Q: The target is a bacterial VOC domain-containing protein: MSETTKPNPVTPYLSVRNGIEAISFYEQAFGAEEAERYEFEGKLGHAALRINGGVIFMADEFPEHEAMTGNVAPPTLGDRTTFTISLQVDDADAWHQRAVEAGCTSIRDVTEEFFGRHGKVRDPYGHVWSLVTMKAKA
The starting binder is a nanobody, numbered sequentially along its chain: QVQLQESGGGLVQAGGSLRLSCAASGSIFNSYVMGWYRQAPGKQREFVAISLMQLIIYAGSVKGRFTISRDNAKNTVYLQMNSLEPEDTAVYYCNVRLENKDYWGQGTQVTVSA

Computed backbone of the complex, before any changes:
Amino acid sequence: MSETTKPNPVTPYLSVRNGIEAISFYEQAFGAEEAERYEFEGKLGHAALRINGGVIFMADEFPEHEAMTGNVAPPTLGDRTTFTISLQVDDADAWHQRAVEAGCTSIRDVTEEFFGRHGKVRDPYGHVWSLVTMKAKA
Amino acid sequence: QVQLQESGGGLVQAGGSLRLSCAASGSIFNSYVMGWYRQAPGKQREFVAISLMQLIIYAGSVKGRFTISRDNAKNTVYLQMNSLEPEDTAVYYCNVRLENKDYWGQGTQVTVSA
């Protein structure tokens, strides 16, 4: 496996609608770099995106194959999800602003927390991200 | 560089079975996408079976009759074809995707007689 496609030990696999377009969105919103892309019959069958030194996977939902995939995209669940991705970044304010400018909705503006700076967004595909800059330990 | 070589094709009567093999010259351990495609005379190449990380998809015409599988220890991809029909006659190609690049075999002929 090339270094650009090596997954984290725990790698989120996002289900979306319009996954081919979503690649461009994540490039704009989170500086994602496409490492792998496989398209199948007009849908995204698999992608690997590098974001801030980590990796996520992504594909279109295949509701007709839900028995095998175990999931569907947030719009199919009434725009709800069961998890938030916590993205550790060097400047939560800058990352939050870029995400909103790219089309995310702010759930929570960036504020100072005991652990550092934290903001939260929902992307146009329905997934939820926290953007966190942790305080350095003394 | 990976080279793929199909084998196991041939002539079979309708209702019979064949098992196609696709041996790889290099490791395919890290491939998240692999598949079998076929091309009948005068037609475009069509997918038969595709194994993605999350699911396996079969063409509707072969669902329930064909099974894709993989043996990493032998570095080989398989297509088990049961209940063959004359309409399955085609050259069958295996495909493996590595590092965002497609690799294809040269194909193996399957001919199903009535």

A: Nothing here has been made or tested; structures and binding effects alike are predictions.

Q: Is mutating Arg97 to Phe, in the binder's CDR3, predicted to make it stickier?

A: Yes, stickier. Arginine hydrogen-bonds to the backbone of target Arg37 and rests on Tyr38. Phenylalanine gives up that bond but lies along Glu36, Arg37 and Tyr38, suggesting that this strand suits a flat ring. Binder Leu52 also gains contact with target Phe62. This variant becomes the current lead.

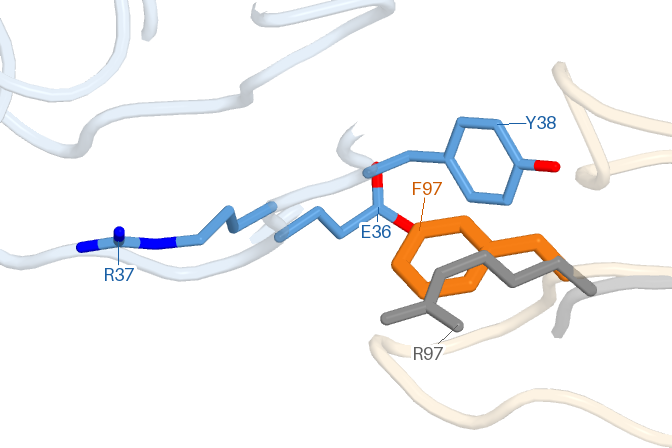
Arg97 to Phe beside target Glu36, Arg37 and Tyr38, with the old side chain gray, the new one orange and target residues blue. These views use one predicted model apiece and draw its polar contacts as dashes; a bond that most other predictions lack is treated as absent in the text.

Q: What does Val33 to Asn, in CDR1, do to predicted affinity?

A: Reduces it. Both side chains touch target Tyr38, but a polar amide is probably a poorer partner for that ring than hydrophobic valine.

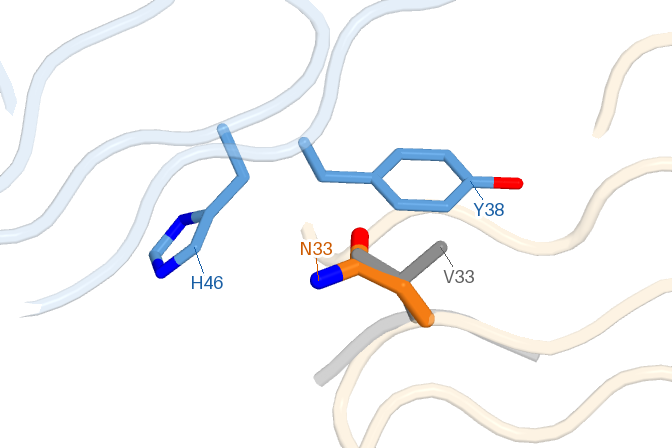
Val33 to Asn near target Tyr38 and His46.

Q: Is Asn100 to Met, in CDR3, computed to be favourable or unfavourable?

A: Unfavourable. Methionine keeps contact with target Glu36 and adds Ala35, but loses asparagine's hydrogen bond to the Arg37 backbone. The extra packing apparently cannot replace that bond.

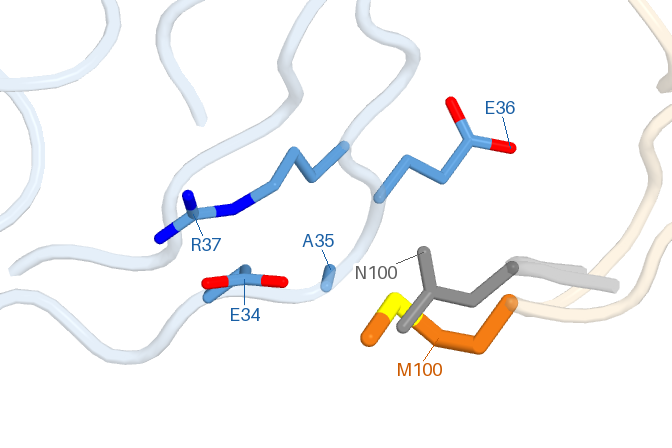
Asn100 to Met alongside target Glu34 through Arg37.

Q: Should Glu99 to Asp, next door, make the binder stickier?

A: No, it is modelled as about equally sticky. Either acid only grazes target Glu36, so shortening it changes little. Glu99 stays.

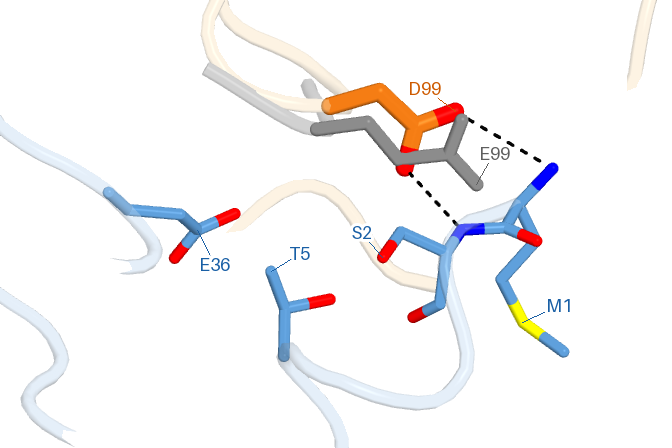
Glu99 to Asp near target Met1, Ser2, Thr5 and Glu36.

Q: How does Phe97 to Trp affect expected affinity?

A: It leaves it about the same. The larger ring keeps target Glu36 and Tyr38 and trades Arg37 for His46, while binder Leu52 loses touch with target Gly45. The changes seem to cancel, and Phe97 stays.

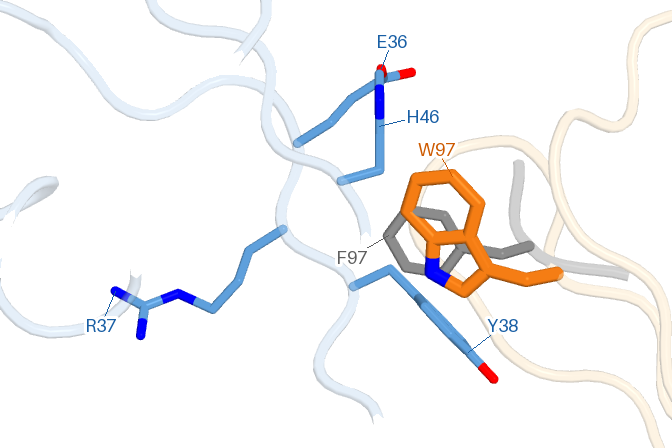
Phe97 to Trp among target Glu36, Arg37, Tyr38 and His46.

Q: Do the predictions favour Tyr32 to Ile, in CDR1?

A: It looks neutral. Tyrosine rests against target His46 and Phe57, isoleucine against His46 alone, so reaching Phe57 from here appears dispensable. The current lead keeps Tyr32.

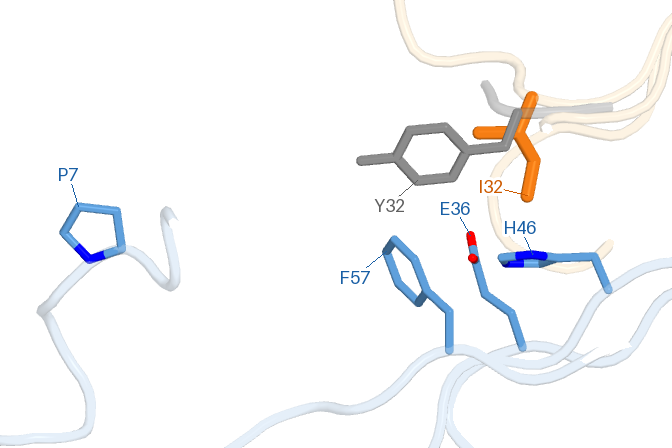
Tyr32 to Ile near target Pro7, Glu36, His46 and Phe57.

Q: Does Leu52 to Lys, in CDR2, make for a stickier binder in the model?

A: No, far less sticky. Leucine nestles among target Tyr38, Gly45 and Phe62; with lysine, no reliable binding arrangement emerges. Burying a charge in that largely aromatic patch is probably costly.

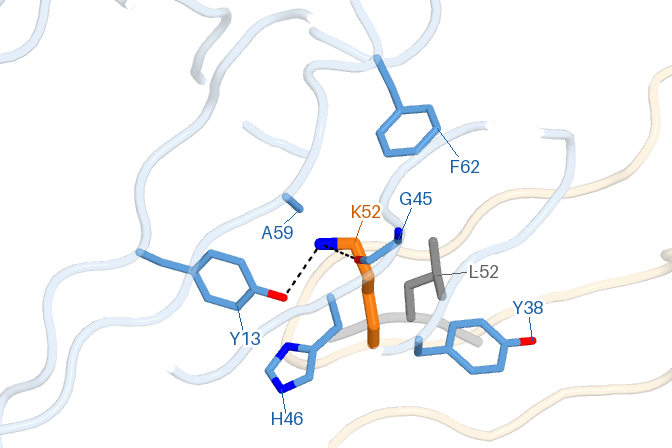
Leu52 to Lys among target residues including Tyr38, Gly45 and Phe62.

Q: And what does Leu52 to Arg do to computed affinity?

A: Reduces it sharply. Arginine lies against target Tyr13 and hydrogen-bonds to it and to the Gly45 backbone, but gives up Tyr38 and Phe62. Binder Met53, Gln54 and Leu55 also lose contact with target Phe57, Tyr13 and Thr69, respectively. The new bonds apparently cannot repay the lost hydrophobic fit.

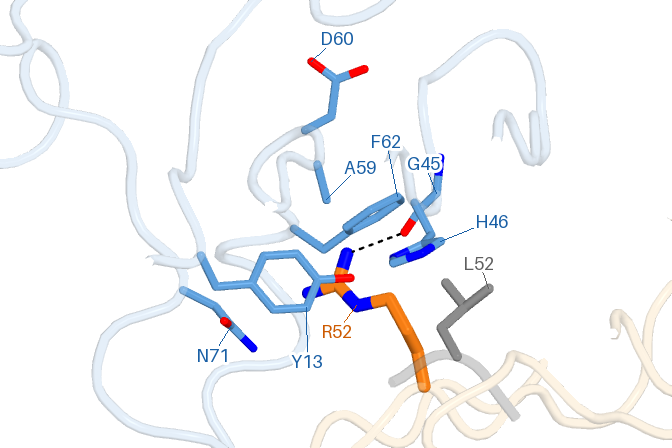
Leu52 to Arg among target residues including Tyr13, Gly45 and Phe62.

Q: Are Val33 to Tyr, Met53 to Tyr and Leu55 to Ser together expected to be favourable?

A: Strongly unfavourable. In the current lead, Val33 meets target Tyr38, Met53 meets Tyr13 and Phe57, and Leu55 meets Phe62, His65, Met68 and Thr69. The variant has no dependable modelled position. Crowding or lost hydrophobic contact could be responsible, but no mutation can be singled out.

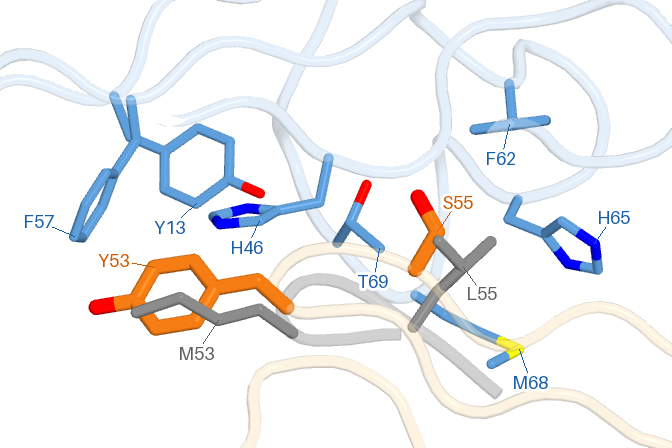
Leu55 to Ser and Met53 to Tyr near target residues including Tyr13, Phe57, Phe62 and Met68.

Q: Is the binder predicted to be stickier with Leu52 to Tyr plus Leu55 to Gln?

A: No, much less sticky. Both leucines lean on target Phe62 and its surroundings, and without them the binder cannot be placed with confidence. Added bulk at 52 or polarity at 55 might explain it.

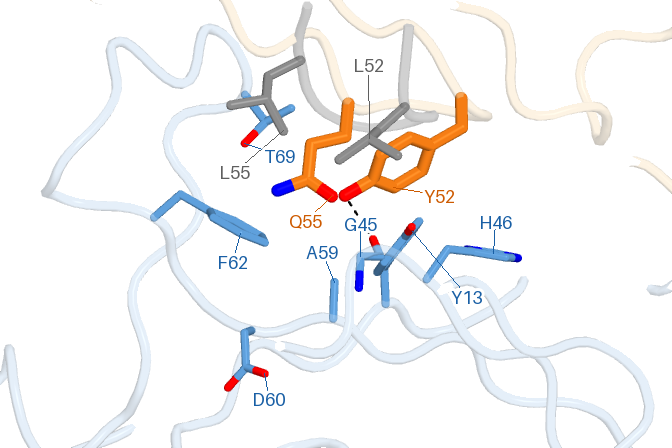
Leu55 to Gln and Leu52 to Tyr near target residues including Tyr13, Gly45, Phe62 and Thr69.

Q: What do Glu99 to Arg and Asp102 to Thr, both in CDR3, do to modelled affinity?

A: They leave it essentially alone. Position 99 still only brushes target Glu36, now Met1 as well, and 102 still skims Tyr38. Charge seems to matter little at this fringe, and neither mutation is kept.

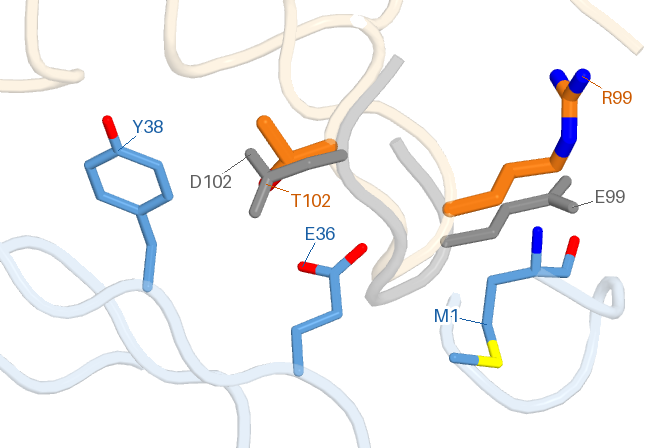
Glu99 to Arg and Asp102 to Thr near target Met1, Glu36 and Tyr38.

Q: Is Gln54 to Ala with Leu55 to Ala, in CDR2, predicted to be favourable or unfavourable?

A: Favourable. Position 54 leaves target Tyr13 for Phe62 and forms a backbone-to-backbone hydrogen bond with Met68. Ala55 retains only Phe62 of leucine's partners, and binder Met53 loses target Phe57. Smaller side chains may let the backbone settle against the target's loop, though the credit belongs to the pair. This is now the current lead.

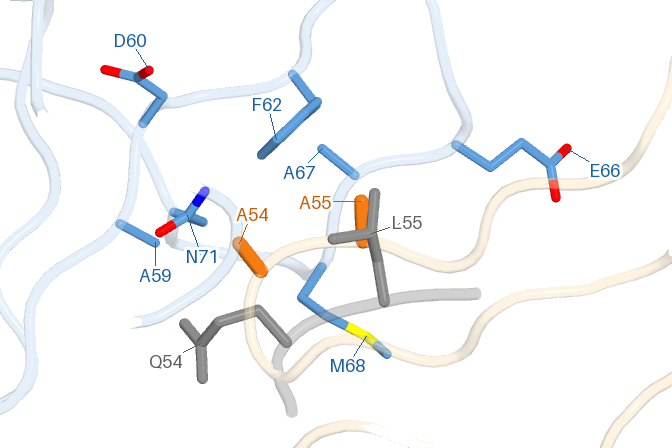
Leu55 to Ala and Gln54 to Ala near target residues including Phe62, Glu66 and Met68.

Q: Would Ile57 to Leu, also in CDR2, be expected to make it stickier?

A: No, less sticky. Both isomers touch target Phe40, Phe62 and His65, so the contacts do not explain the drop. Isoleucine's branching may simply fit better.

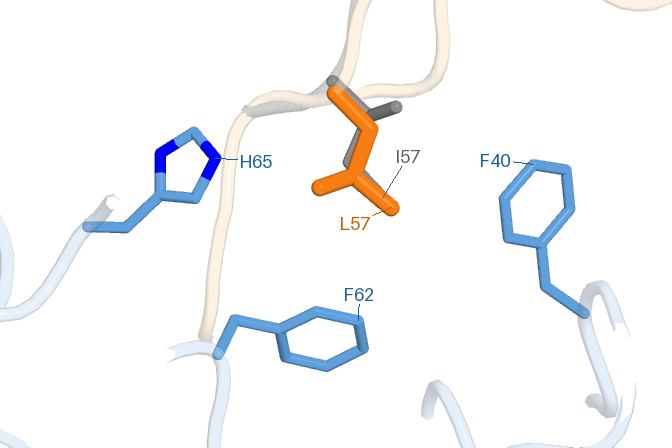
Ile57 to Leu beside target Phe40, Phe62 and His65.

Q: How does predicted affinity respond to Val33 to His?

A: It falls. Histidine keeps valine's partners, target Tyr38 and His46, but its surroundings shift. Binder Tyr32 loses target His46, and Ala54 and Ala55 lose Phe62, although Met53 gains Phe57 and Ala54 gains Tyr13. As with asparagine, a larger, more polar group seems to fit poorly.

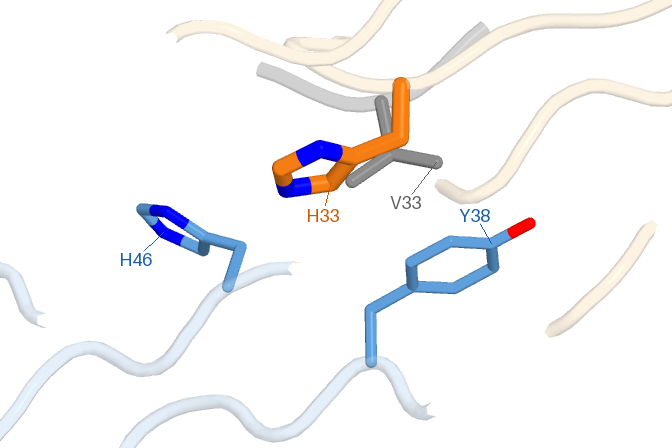
Val33 to His beside target Tyr38 and His46.

Q: Is Tyr58 to Arg, in CDR2, favourable by the predictions?

A: Favourable. Tyrosine has no lasting contact with the target, whereas arginine forms a salt bridge with its Glu66, the likely source of the gain. Binder Asn100 also picks up a hydrogen bond to the backbone of target Ala35. Arg58 joins the current lead.

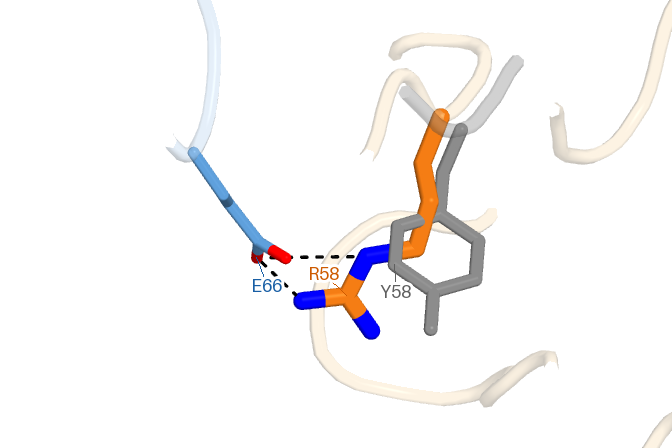
Tyr58 to Arg with target Glu66.

Q: Do Val33 to Trp and Ile56 to Arg increase modelled stickiness?

A: No, it is far less sticky. Tryptophan hydrogen-bonds to target Tyr38 but loses His46. Arg56, in CDR2, keeps the backbone bond to target Glu66 and contact with Met68, but not isoleucine's packing against Glu66. Binder Ala54 gains a hydrogen bond to target Asn71, while Phe97 and Asn100 both let go of Arg37. Bulk at 33 may displace CDR3, but either mutation could be responsible.

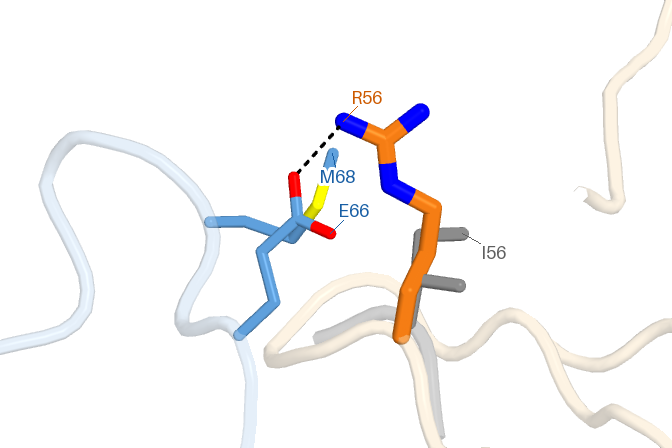
Ile56 to Arg beside target Glu66 and Met68.

Q: What do Phe29 to Ala, Ser31 to Ala and Met34 to Val, all in CDR1, do to expected affinity?

A: They raise it. None makes steady contact with the target, before or after. Framework Tyr37 of the binder gains a hydrogen bond to target Tyr38, while Asn100 loses its bond to Ala35. The effect may be indirect, through loop shape, and cannot be assigned to one mutation. All three enter the current lead.

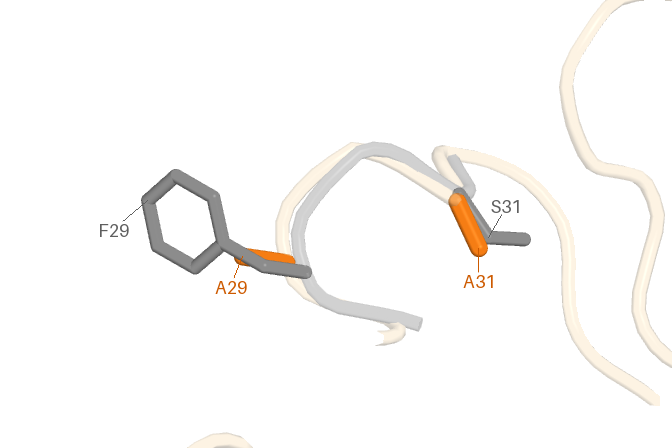
Phe29 to Ala and Ser31 to Ala, with no target residue close enough to be drawn.

Q: Which design comes out best overall?

A: That last variant, with a confidently modelled interface and far better predicted binding than the start. It carries Ala29, Ala31, Val34, Ala54, Ala55, Arg58 and Phe97: QVQLQESGGGLVQAGGSLRLSCAASGSIANAYVVGWYRQAPGKQREFVAISLMAAIIRAGSVKGRFTISRDNAKNTVYLQMNSLEPEDTAVYYCNVFLENKDYWGQGTQVTVSA

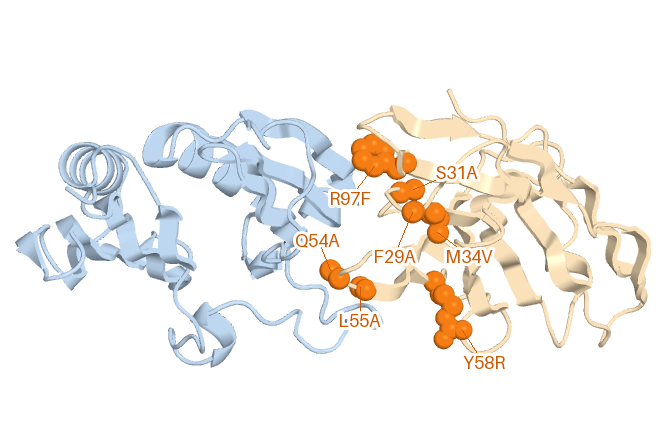
The final complex, with the target pale blue, the binder pale orange and side chains that differ from the start as orange spheres.

Q: What does this target want from a binder?

A: The predictions favour close hydrophobic packing on its aromatic residues. Around target Tyr38, that means compact Val33, an aromatic ring at 97 and Leu52, which also reaches Phe62. Binder Phe47, Ile50 and Ile57 cover target Phe40, and Met53 meets Tyr13 and Phe57.

They also favour paired alanines at 54 and 55, with CDR2's backbone bonding to target Glu66 and Met68, and well-placed polar partners: Arg58 for target Glu66, Asn100 for the Arg37 backbone and Tyr37 for Tyr38. The smaller residues at 29, 31 and 34 are favoured as a set, while 32, 99 and 102 tolerate the changes tried.

They argue against positive charge at 52, polar or bulky groups at 33, leucine at 57, and trading Asn100's hydrogen bond for hydrophobic contact.